# Fitting a minibinder to a DUF4143 domain

A tryptophan sat in a loop near the very start of the target chain, its broad ring pressed against the helix of a 73-residue minibinder. Elsewhere, the binder's strands paired with the target's backbone. The target was a DUF4143 domain-containing protein from Piscirickettsiaceae. Nothing was measured in a lab: every structure and outcome here was computed.

Target sequence, possibly one domain of the protein: MARWFVKDSAKETIQLHQSQTEFSWHGYQKQVIRPSGSQKKDKFTTYQVANQELLYLEKNLKFTWSPGLFDSTSIVYAIQWYAKQHRDLNQAKLQLHVGKKQYPLHFSEQYQAAMVQLGYGRSAAEKFRFGNQRYEIDLWLLPQVEYFPGKVRIYDREEKQTLLLTLQKLPKFN

Starting binder: MKIIVEVNEFESVDPSGLTLLANATIKIIDEDTGEVLIQQEDVKVELKIDSDEILSDEEVIKLLKKEIKKYLN

A model of the two together, with the target as the first chain:
Amino acid sequence: MARWFVKDSAKETIQLHQSQTEFSWHGYQKQVIRPSGSQKKDKFTTYQVANQELLYLEKNLKFTWSPGLFDSTSIVYAIQWYAKQHRDLNQAKLQLHVGKKQYPLHFSEQYQAAMVQLGYGRSAAEKFRFGNQRYEIDLWLLPQVEYFPGKVRIYDREEKQTLLLTLQKLPKFN
Amino acid sequence: MKIIVEVNEFESVDPSGLTLLANATIKIIDEDTGEVLIQQEDVKVELKIDSDEILSDEEVIKLLKKEIKKYLN
Repeated sequence: MARWFVKDSAKETIQLHQSQTEFSWHGYQKQVIRPSGSQKKDKFTTYQVANQELLYLEKNLKFTWSPGLFDSTSIVYAIQWYAKQHRDLNQAKLQLHVGKKQYPLHFSEQYQAAMVQLGYGRSAAEKFRFGNQRYEIDLWLLPQVEYFPGKVRIYDREEKQTLLLTLQKLPKFN
Repeated sequence: MKIIVEVNEFESVDPSGLTLLANATIKIIDEDTGEVLIQQEDVKVELKIDSDEILSDEEVIKLLKKEIKKYLN
């Protein structure tokens, strides 16, 4: 098969509130960036939290907001925040917002002594498993690197599609 | 706290054609100072489609376009 490319790219900008006692999702924008010379305009998907509600600005829709609600990117960092502080993930009441739906995300399993293959080598990890009727999520956190996410696997049972994110280099901390 | 994720273009690289590959960068920023607290420069992104069928190149391309469209829209 000949190689081909999707020239569109994407940028996500996510606003989170973080303290010793809080980690919560308050803003989100995804920009689909069209290639130079395209006749299609960039597409924006914008959510804002106001008055305990999640507002989808482009569609003028409202959804229930809760402290455990996150998009598929930020939920990874929410799990990191819980794990790093040794907080009970069952108490997080995590919910995954995808499109126009919200899915409870149930913590099912943790492996404290796992190994993960990263772009720069094998690493010790703590593996966390979450799921619901639609999604399976495996998350390999790196305790030796501030519980940073080393690898994420998201399986969509309905679309039979796997999204896999793998670190190729150690993260840089300031 | 702000997170910025940038995902580049996807490329079909798998001999079967059912895997798309991209690269992402991620920055975690202190909103009060504007400083980058954490940066991940090289994150491999793979989008894999399960299929039990033997597919022609045209059928594979149709599936990949359908699935990437969901990701980008």

Each mutant of the binder was made from the running best, initially this starting design, and compared with it.

## Mutant 1

After mutation of isoleucine 4 to arginine, glutamine 40 to methionine, valine 43 to alanine and aspartate 57 to asparagine, predicted binding deteriorated sharply. The original residues had rested against target Lys11, Leu167, Leu165 and Met1, respectively. The mutant could not be placed reliably, leaving its contacts unknown. Arginine may have repelled the lysine, or alanine left a gap, but no single mutation could be blamed.

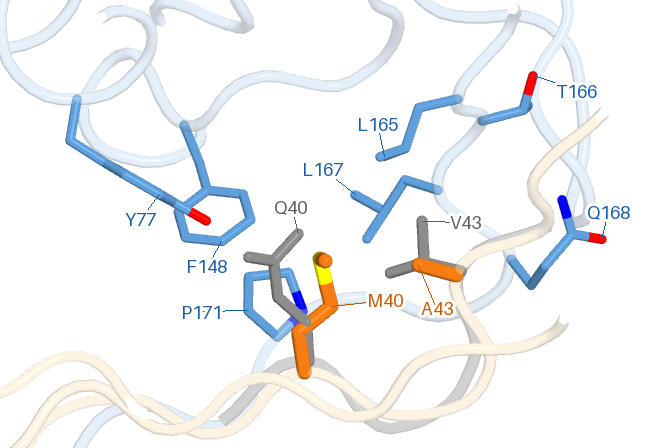
Glutamine 40 to methionine and valine 43 to alanine near target Leu165 and Leu167, with old side chains gray, new ones orange and target residues blue. Only one of the repeated predictions is pictured each time, with dashes for its possible hydrogen bonds; the text follows the consensus of the predictions, so the two can differ.

## Mutant 2

With aspartate 50 to glutamate, the binder's modelled hold was essentially unchanged. This fourth-strand residue kept its backbone hydrogen bond to target Lys160, and its longer side chain reached target Tyr155, packing and hydrogen bonding there. Binder Leu47, however, lost contact with target Leu163.

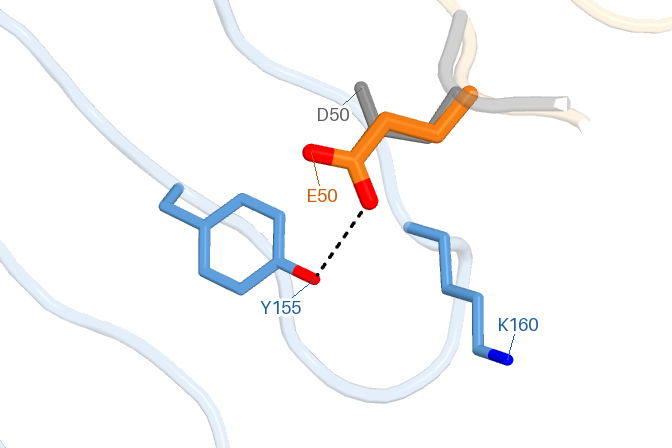
Aspartate 50 to glutamate beside target Tyr155 and Lys160.

## Mutant 3

On this prediction, valine 43 to tyrosine, isoleucine 49 to aspartate, leucine 64 to phenylalanine and glutamate 67 to lysine made binding weaker. Binder Tyr43 spread from target Leu165 onto Phe148, Thr166 and Leu167, while binder Asp49 remained peripheral. In the helix, Phe64 still met target Trp4, and Lys67 formed a salt bridge with target Glu159. Losses elsewhere, including binder Glu41's salt bridge to target Lys172, may have outweighed these gains.

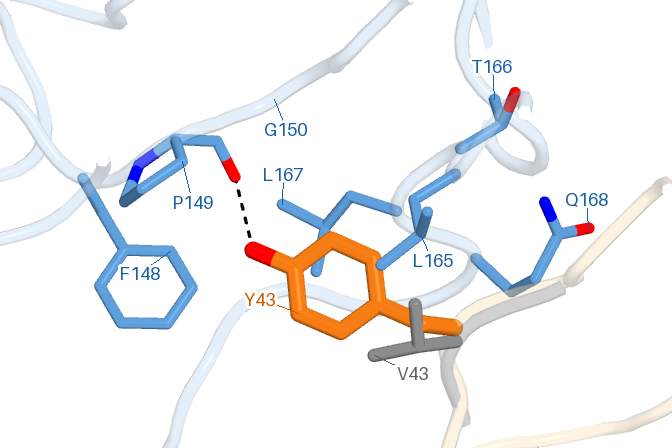
Valine 43 to tyrosine among target Phe148, Leu165 and Leu167.

## Mutant 4

Under the mutation of glutamine 39 to methionine, computed binding was largely unaffected. Both versions of this third-strand residue made a backbone hydrogen bond to target Lys172, and the greasier side chain found no partner.

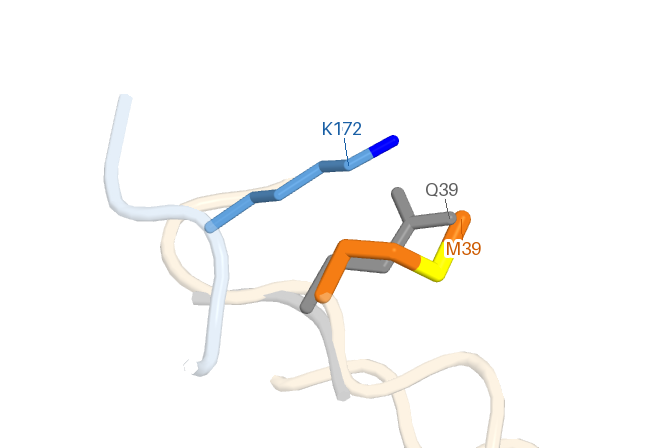
Glutamine 39 to methionine beside target Lys172.

## Mutant 5

Predicted binding after leucine 47 to tryptophan and aspartate 57 to isoleucine remained comparable. On the binder's fourth strand, Trp47 kept leucine's contact with target Leu163 but not with Gln161. In its helix, Ile57 let go of target Met1. The added hydrophobic bulk brought no evident benefit.

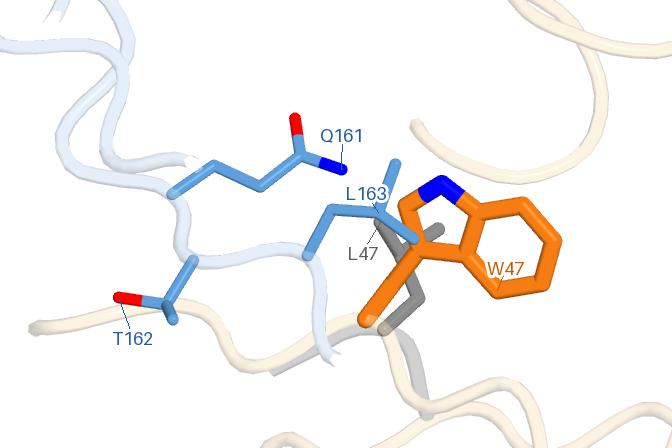
Leucine 47 to tryptophan near target Gln161 and Leu163.

## Mutant 6

With glutamate 11 to tyrosine and asparagine 73 to aspartate, the predicted hold tightened. In a binder loop, Tyr11 gave up a salt bridge to target Arg3 but stayed against target Phe5, a natural partner for an aromatic ring. At the binder's tip, Asp73 kept a backbone hydrogen bond to target Lys43 and added salt bridges to target Arg34 and Lys40. Either mutation could explain the gain, and both entered the running best.

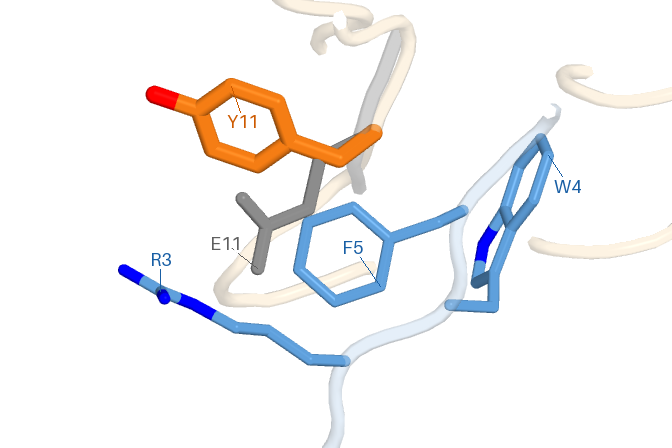
Glutamate 11 to tyrosine beside target Arg3, Trp4 and Phe5.

## Mutant 7

In the prediction, glutamate 6 to glutamine with glutamate 46 to aspartate weakened binding. On the binder's first strand, Gln6 traded packing against target Lys11 for hydrogen bonds to target Ser9 and Ala10. On the fourth, the shorter Asp46 kept its backbone bond to target Leu164, but both it and binder Lys48 stopped packing there. Uncovering that leucine was a plausible cost.

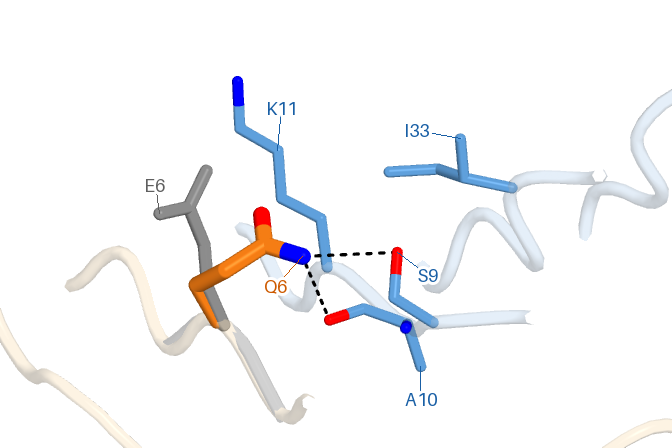
Glutamate 6 to glutamine near target Ser9, Ala10 and Lys11.

## Mutant 8

Under glutamine 40 to threonine, modelled binding was about the same. This third-strand position lost a hydrogen bond to target Tyr77 but still nestled against target Phe148, Leu167 and Pro171, suggesting that a smaller polar residue could cover the patch adequately. The running best kept glutamine.

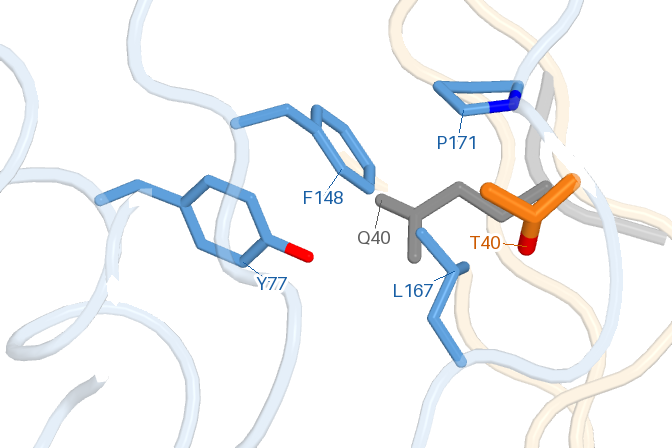
Glutamine 40 to threonine among target Tyr77, Phe148, Leu167 and Pro171.

## Mutant 9

After lysine 48 to asparagine and isoleucine 68 to phenylalanine, computed binding deteriorated. Binder Asn48 preserved the backbone bond to target Thr162 but, lacking lysine's long carbon chain, no longer reached target Leu164. In the helix, Phe68 touched target Asp8 as well as Val6, while nearby binder Tyr71 lost its packing against target Ala10 and Lys30. Either disturbance could have mattered.

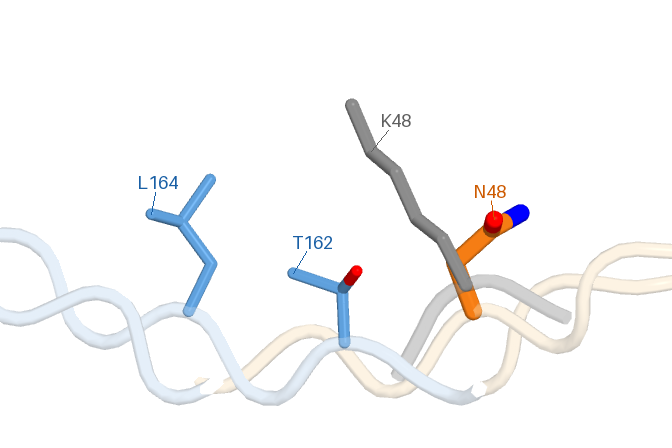
Lysine 48 to asparagine beside target Thr162 and Leu164.

## Mutant 10

With valine 13 to alanine, the expected hold hardly changed. In this binder loop, valine had leaned on target Met1 and Arg3, whereas alanine only grazed the arginine. That packing seemed dispensable, or was offset by binder Phe10 settling against target Val6.

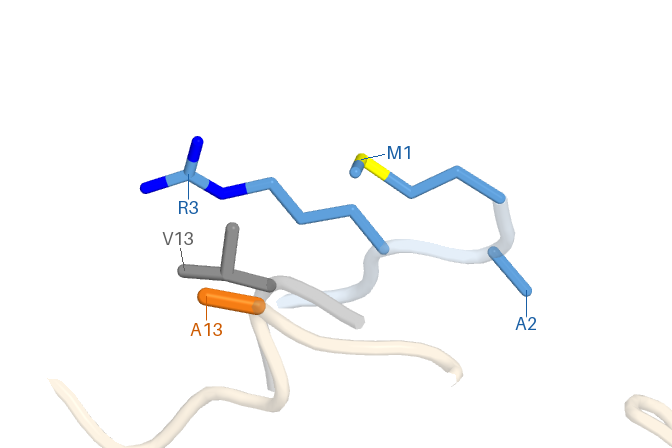
Valine 13 to alanine near target Met1 and Arg3.

## Mutant 11

On this prediction, aspartate 50 to methionine and tyrosine 71 to methionine made binding weaker. Binder Met50 met target Lys160 much as aspartate had. In the helix, Met71 retained a backbone hydrogen bond to target Lys30 but lost the ring's packing against that residue and target Ala10. This pointed toward the missing tyrosine, although neither mutation was tested alone.

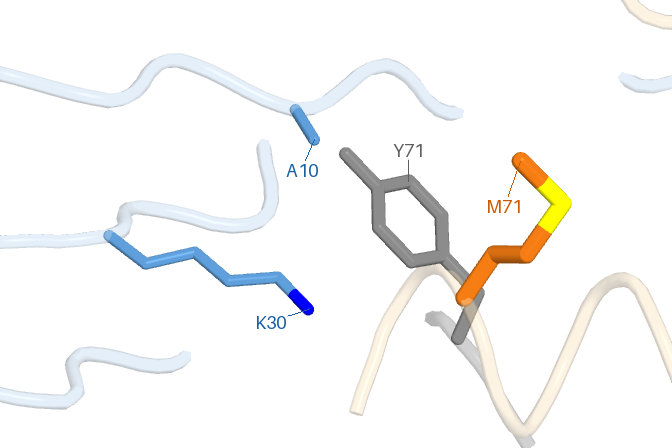
Tyrosine 71 to methionine beside target Ala10 and Lys30.

## Mutant 12

Under glutamine 39 to glutamate, predicted binding was better, and this mutant became the running best. The backbone bond to target Lys172 was unchanged, so local contacts did not explain the gain. A negative charge near that lysine may have helped, consistent with uncharged methionine making no difference. Far away, binder Phe10 shifted its backbone pairing from target Val6 to Phe5.

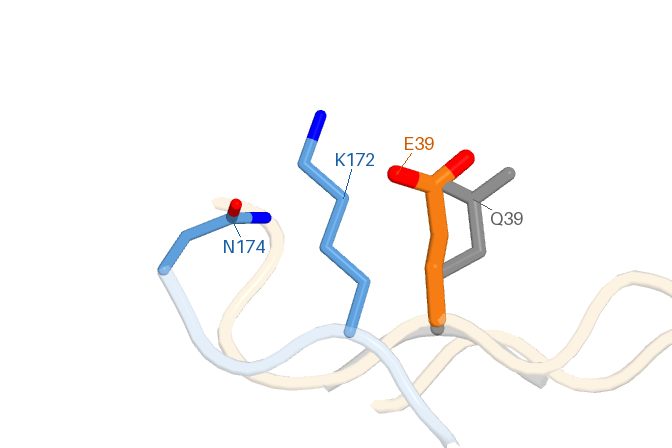
Glutamine 39 to glutamate near target Lys172 and Asn174.

## Mutant 13

Modelled binding after glutamine 40 to methionine and aspartate 50 to glutamate deteriorated. Binder Met40 lay against target Phe148, Leu167 and Pro171 but lost glutamine's hydrogen bond to the backbone of target Lys169. Binder Glu50 kept the contacts with target Lys160. Because that mutation had been neutral alone, methionine was the likelier cause, perhaps because the site needed a polar group.

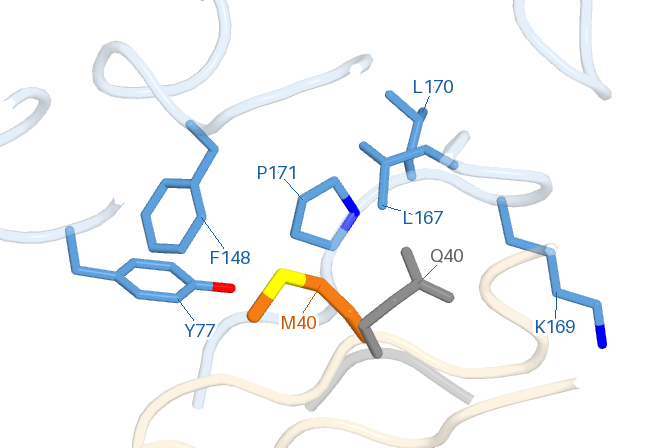
Glutamine 40 to methionine among target Phe148, Leu167, Lys169 and Pro171.

## Mutant 14

With alanine 24 to valine, glutamate 39 to glutamine, lysine 48 to glutamate and aspartate 73 to asparagine, the predicted hold loosened. Binder position 24 had no lasting target contact before or after, and the other three kept their backbone bonds. Binder Glu48, however, slipped off target Leu164, as did binder Glu46. Both this and undoing the helpful mutation at position 39 may have contributed.

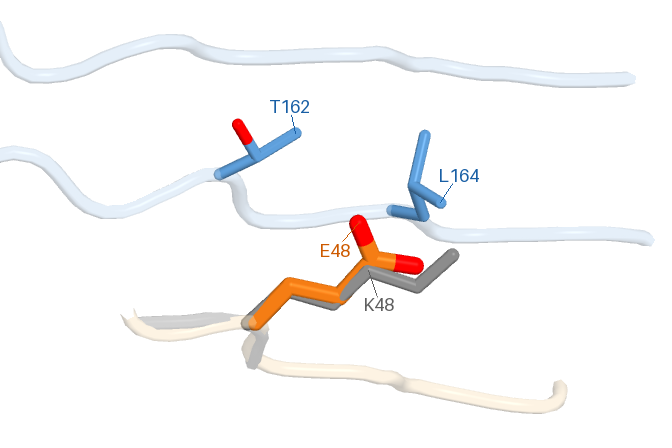
Lysine 48 to glutamate beside target Thr162 and Leu164.

## Mutant 15

Together, isoleucine 4 to glutamine, glutamate 31 to aspartate, isoleucine 38 to valine and aspartate 50 to glutamate were predicted to make binding stronger. Binder Gln4 eased away from target Lys11, and binder Asp31 remained at the fringe. On the third strand, the smaller Val38 still fitted against target Phe148 and Phe173. Binder Glu50 added contact with target Tyr155, as it had earlier without benefit. The contacts singled out no cause, and all four mutations joined the running best.

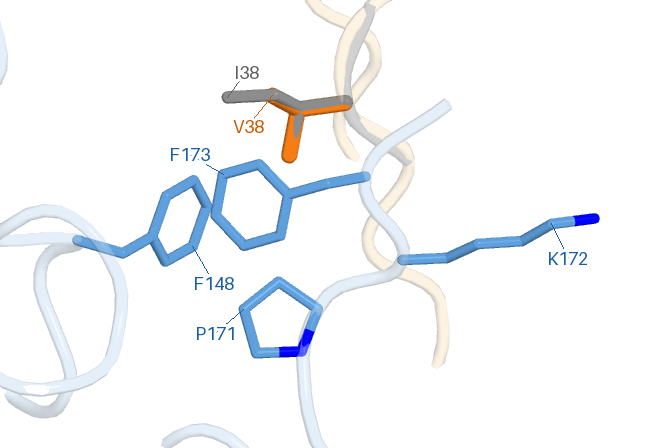
Isoleucine 38 to valine near target Phe148 and Phe173.

## Mutant 16

Under glutamate 6 to glutamine, this time alone, computed binding was essentially unaffected. Glutamate had only brushed target Ala10 and Lys11, while glutamine hydrogen bonded to target Ser9. This hinted that shortening binder Glu46 had caused the setback in mutant 7, though the design had changed since.

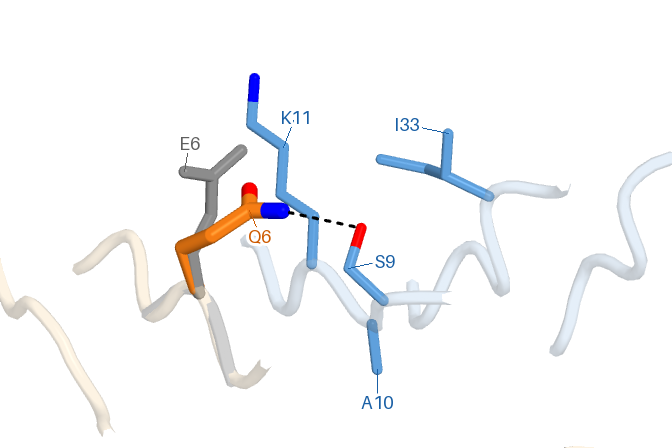
Glutamate 6 to glutamine beside target Ser9, Ala10 and Lys11.

## Mutant 17

After tyrosine 11 to tryptophan and valine 45 to alanine, predicted binding deteriorated. Binder Tyr11 had by now settled against target Trp4, but the larger ring only skimmed that loop, and binder Leu20 lost contact with target Phe5. Binder position 45 hardly met the target in either form. A poorer loop fit was one possible cause, and a less stable fourth strand another, since alanine favors strands less than valine does.

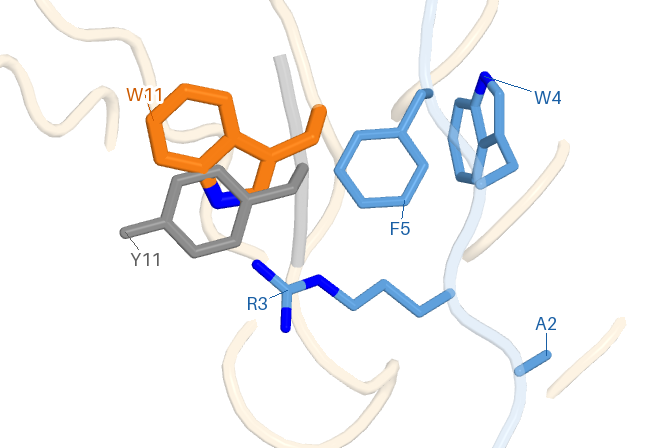
Tyrosine 11 to tryptophan near target Arg3, Trp4 and Phe5.

## Mutant 18

With leucine 37 to phenylalanine and isoleucine 49 to histidine, the modelled hold loosened greatly. Binder Phe37 kept the backbone bond to target Asn174, and binder His49, at a previously marginal position, hydrogen bonded to the backbone of target Glu159. Neither explained so large a drop. The effect may have been indirect, since binder Phe10 and Tyr11 lost their packing against target Val6 and Trp4.

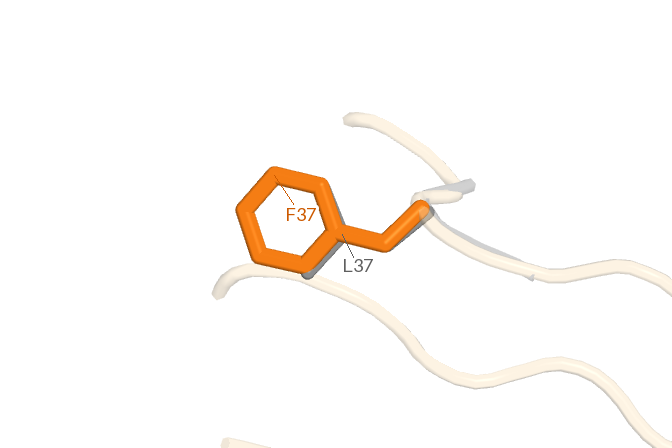
Leucine 37 to phenylalanine, with no target residue close enough to draw.

## The resulting design

Mutant 15 was the overall best, with far better predicted binding than the start. It carried Tyr11 and Asp73 from mutant 6, Glu39 from mutant 12, and its own Gln4, Asp31, Val38 and Glu50.

Final binder: MKIQVEVNEFYSVDPSGLTLLANATIKIIDDDTGEVLVEQEDVKVELKIESDEILSDEEVIKLLKKEIKKYLD

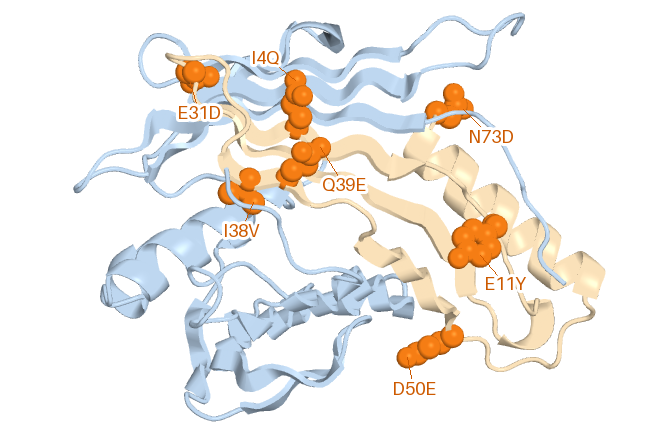
The whole final complex, with the target pale blue, the binder pale orange and side chains that differ from the start as orange spheres.

## What this target wants from a binder

The predictions favored extensive backbone pairing. In the confidently modelled final interface, binder positions 1, 3, 5 and 7 paired with the target strand from Ala10 to Leu16. Binder positions 37, 39, 42, 44, 46, 48 and 50 followed the target from Asn174 back to Lys160.

Hydrophobic side chains filled in around this framework. Binder Ile3 and Ile28 met target Tyr77, binder Val38 met target Phe148 and Phe173, and the helix's Leu64 and Ile68 covered target Phe5.

The clearest side-chain preference was glutamate at binder position 39, the only mutation to improve predicted binding alone. More tentatively, the predictions favored tyrosines at binder positions 11 and 71, polar glutamine or threonine at 40, and the long Glu46 and Lys48 over target Leu164. Aspartate suited binder position 73, although its salt bridges did not persist, and either acidic residue served at 50.

The changes to avoid, all inferred from combined mutations, were shorter side chains at binder position 46 or 48, glutamate at 48, methionine at 40 or 71, tryptophan at 11, and replacement of Leu37, Val43 or Ile49. Extra contacts often brought no predicted gain, particularly when existing ones were lost elsewhere.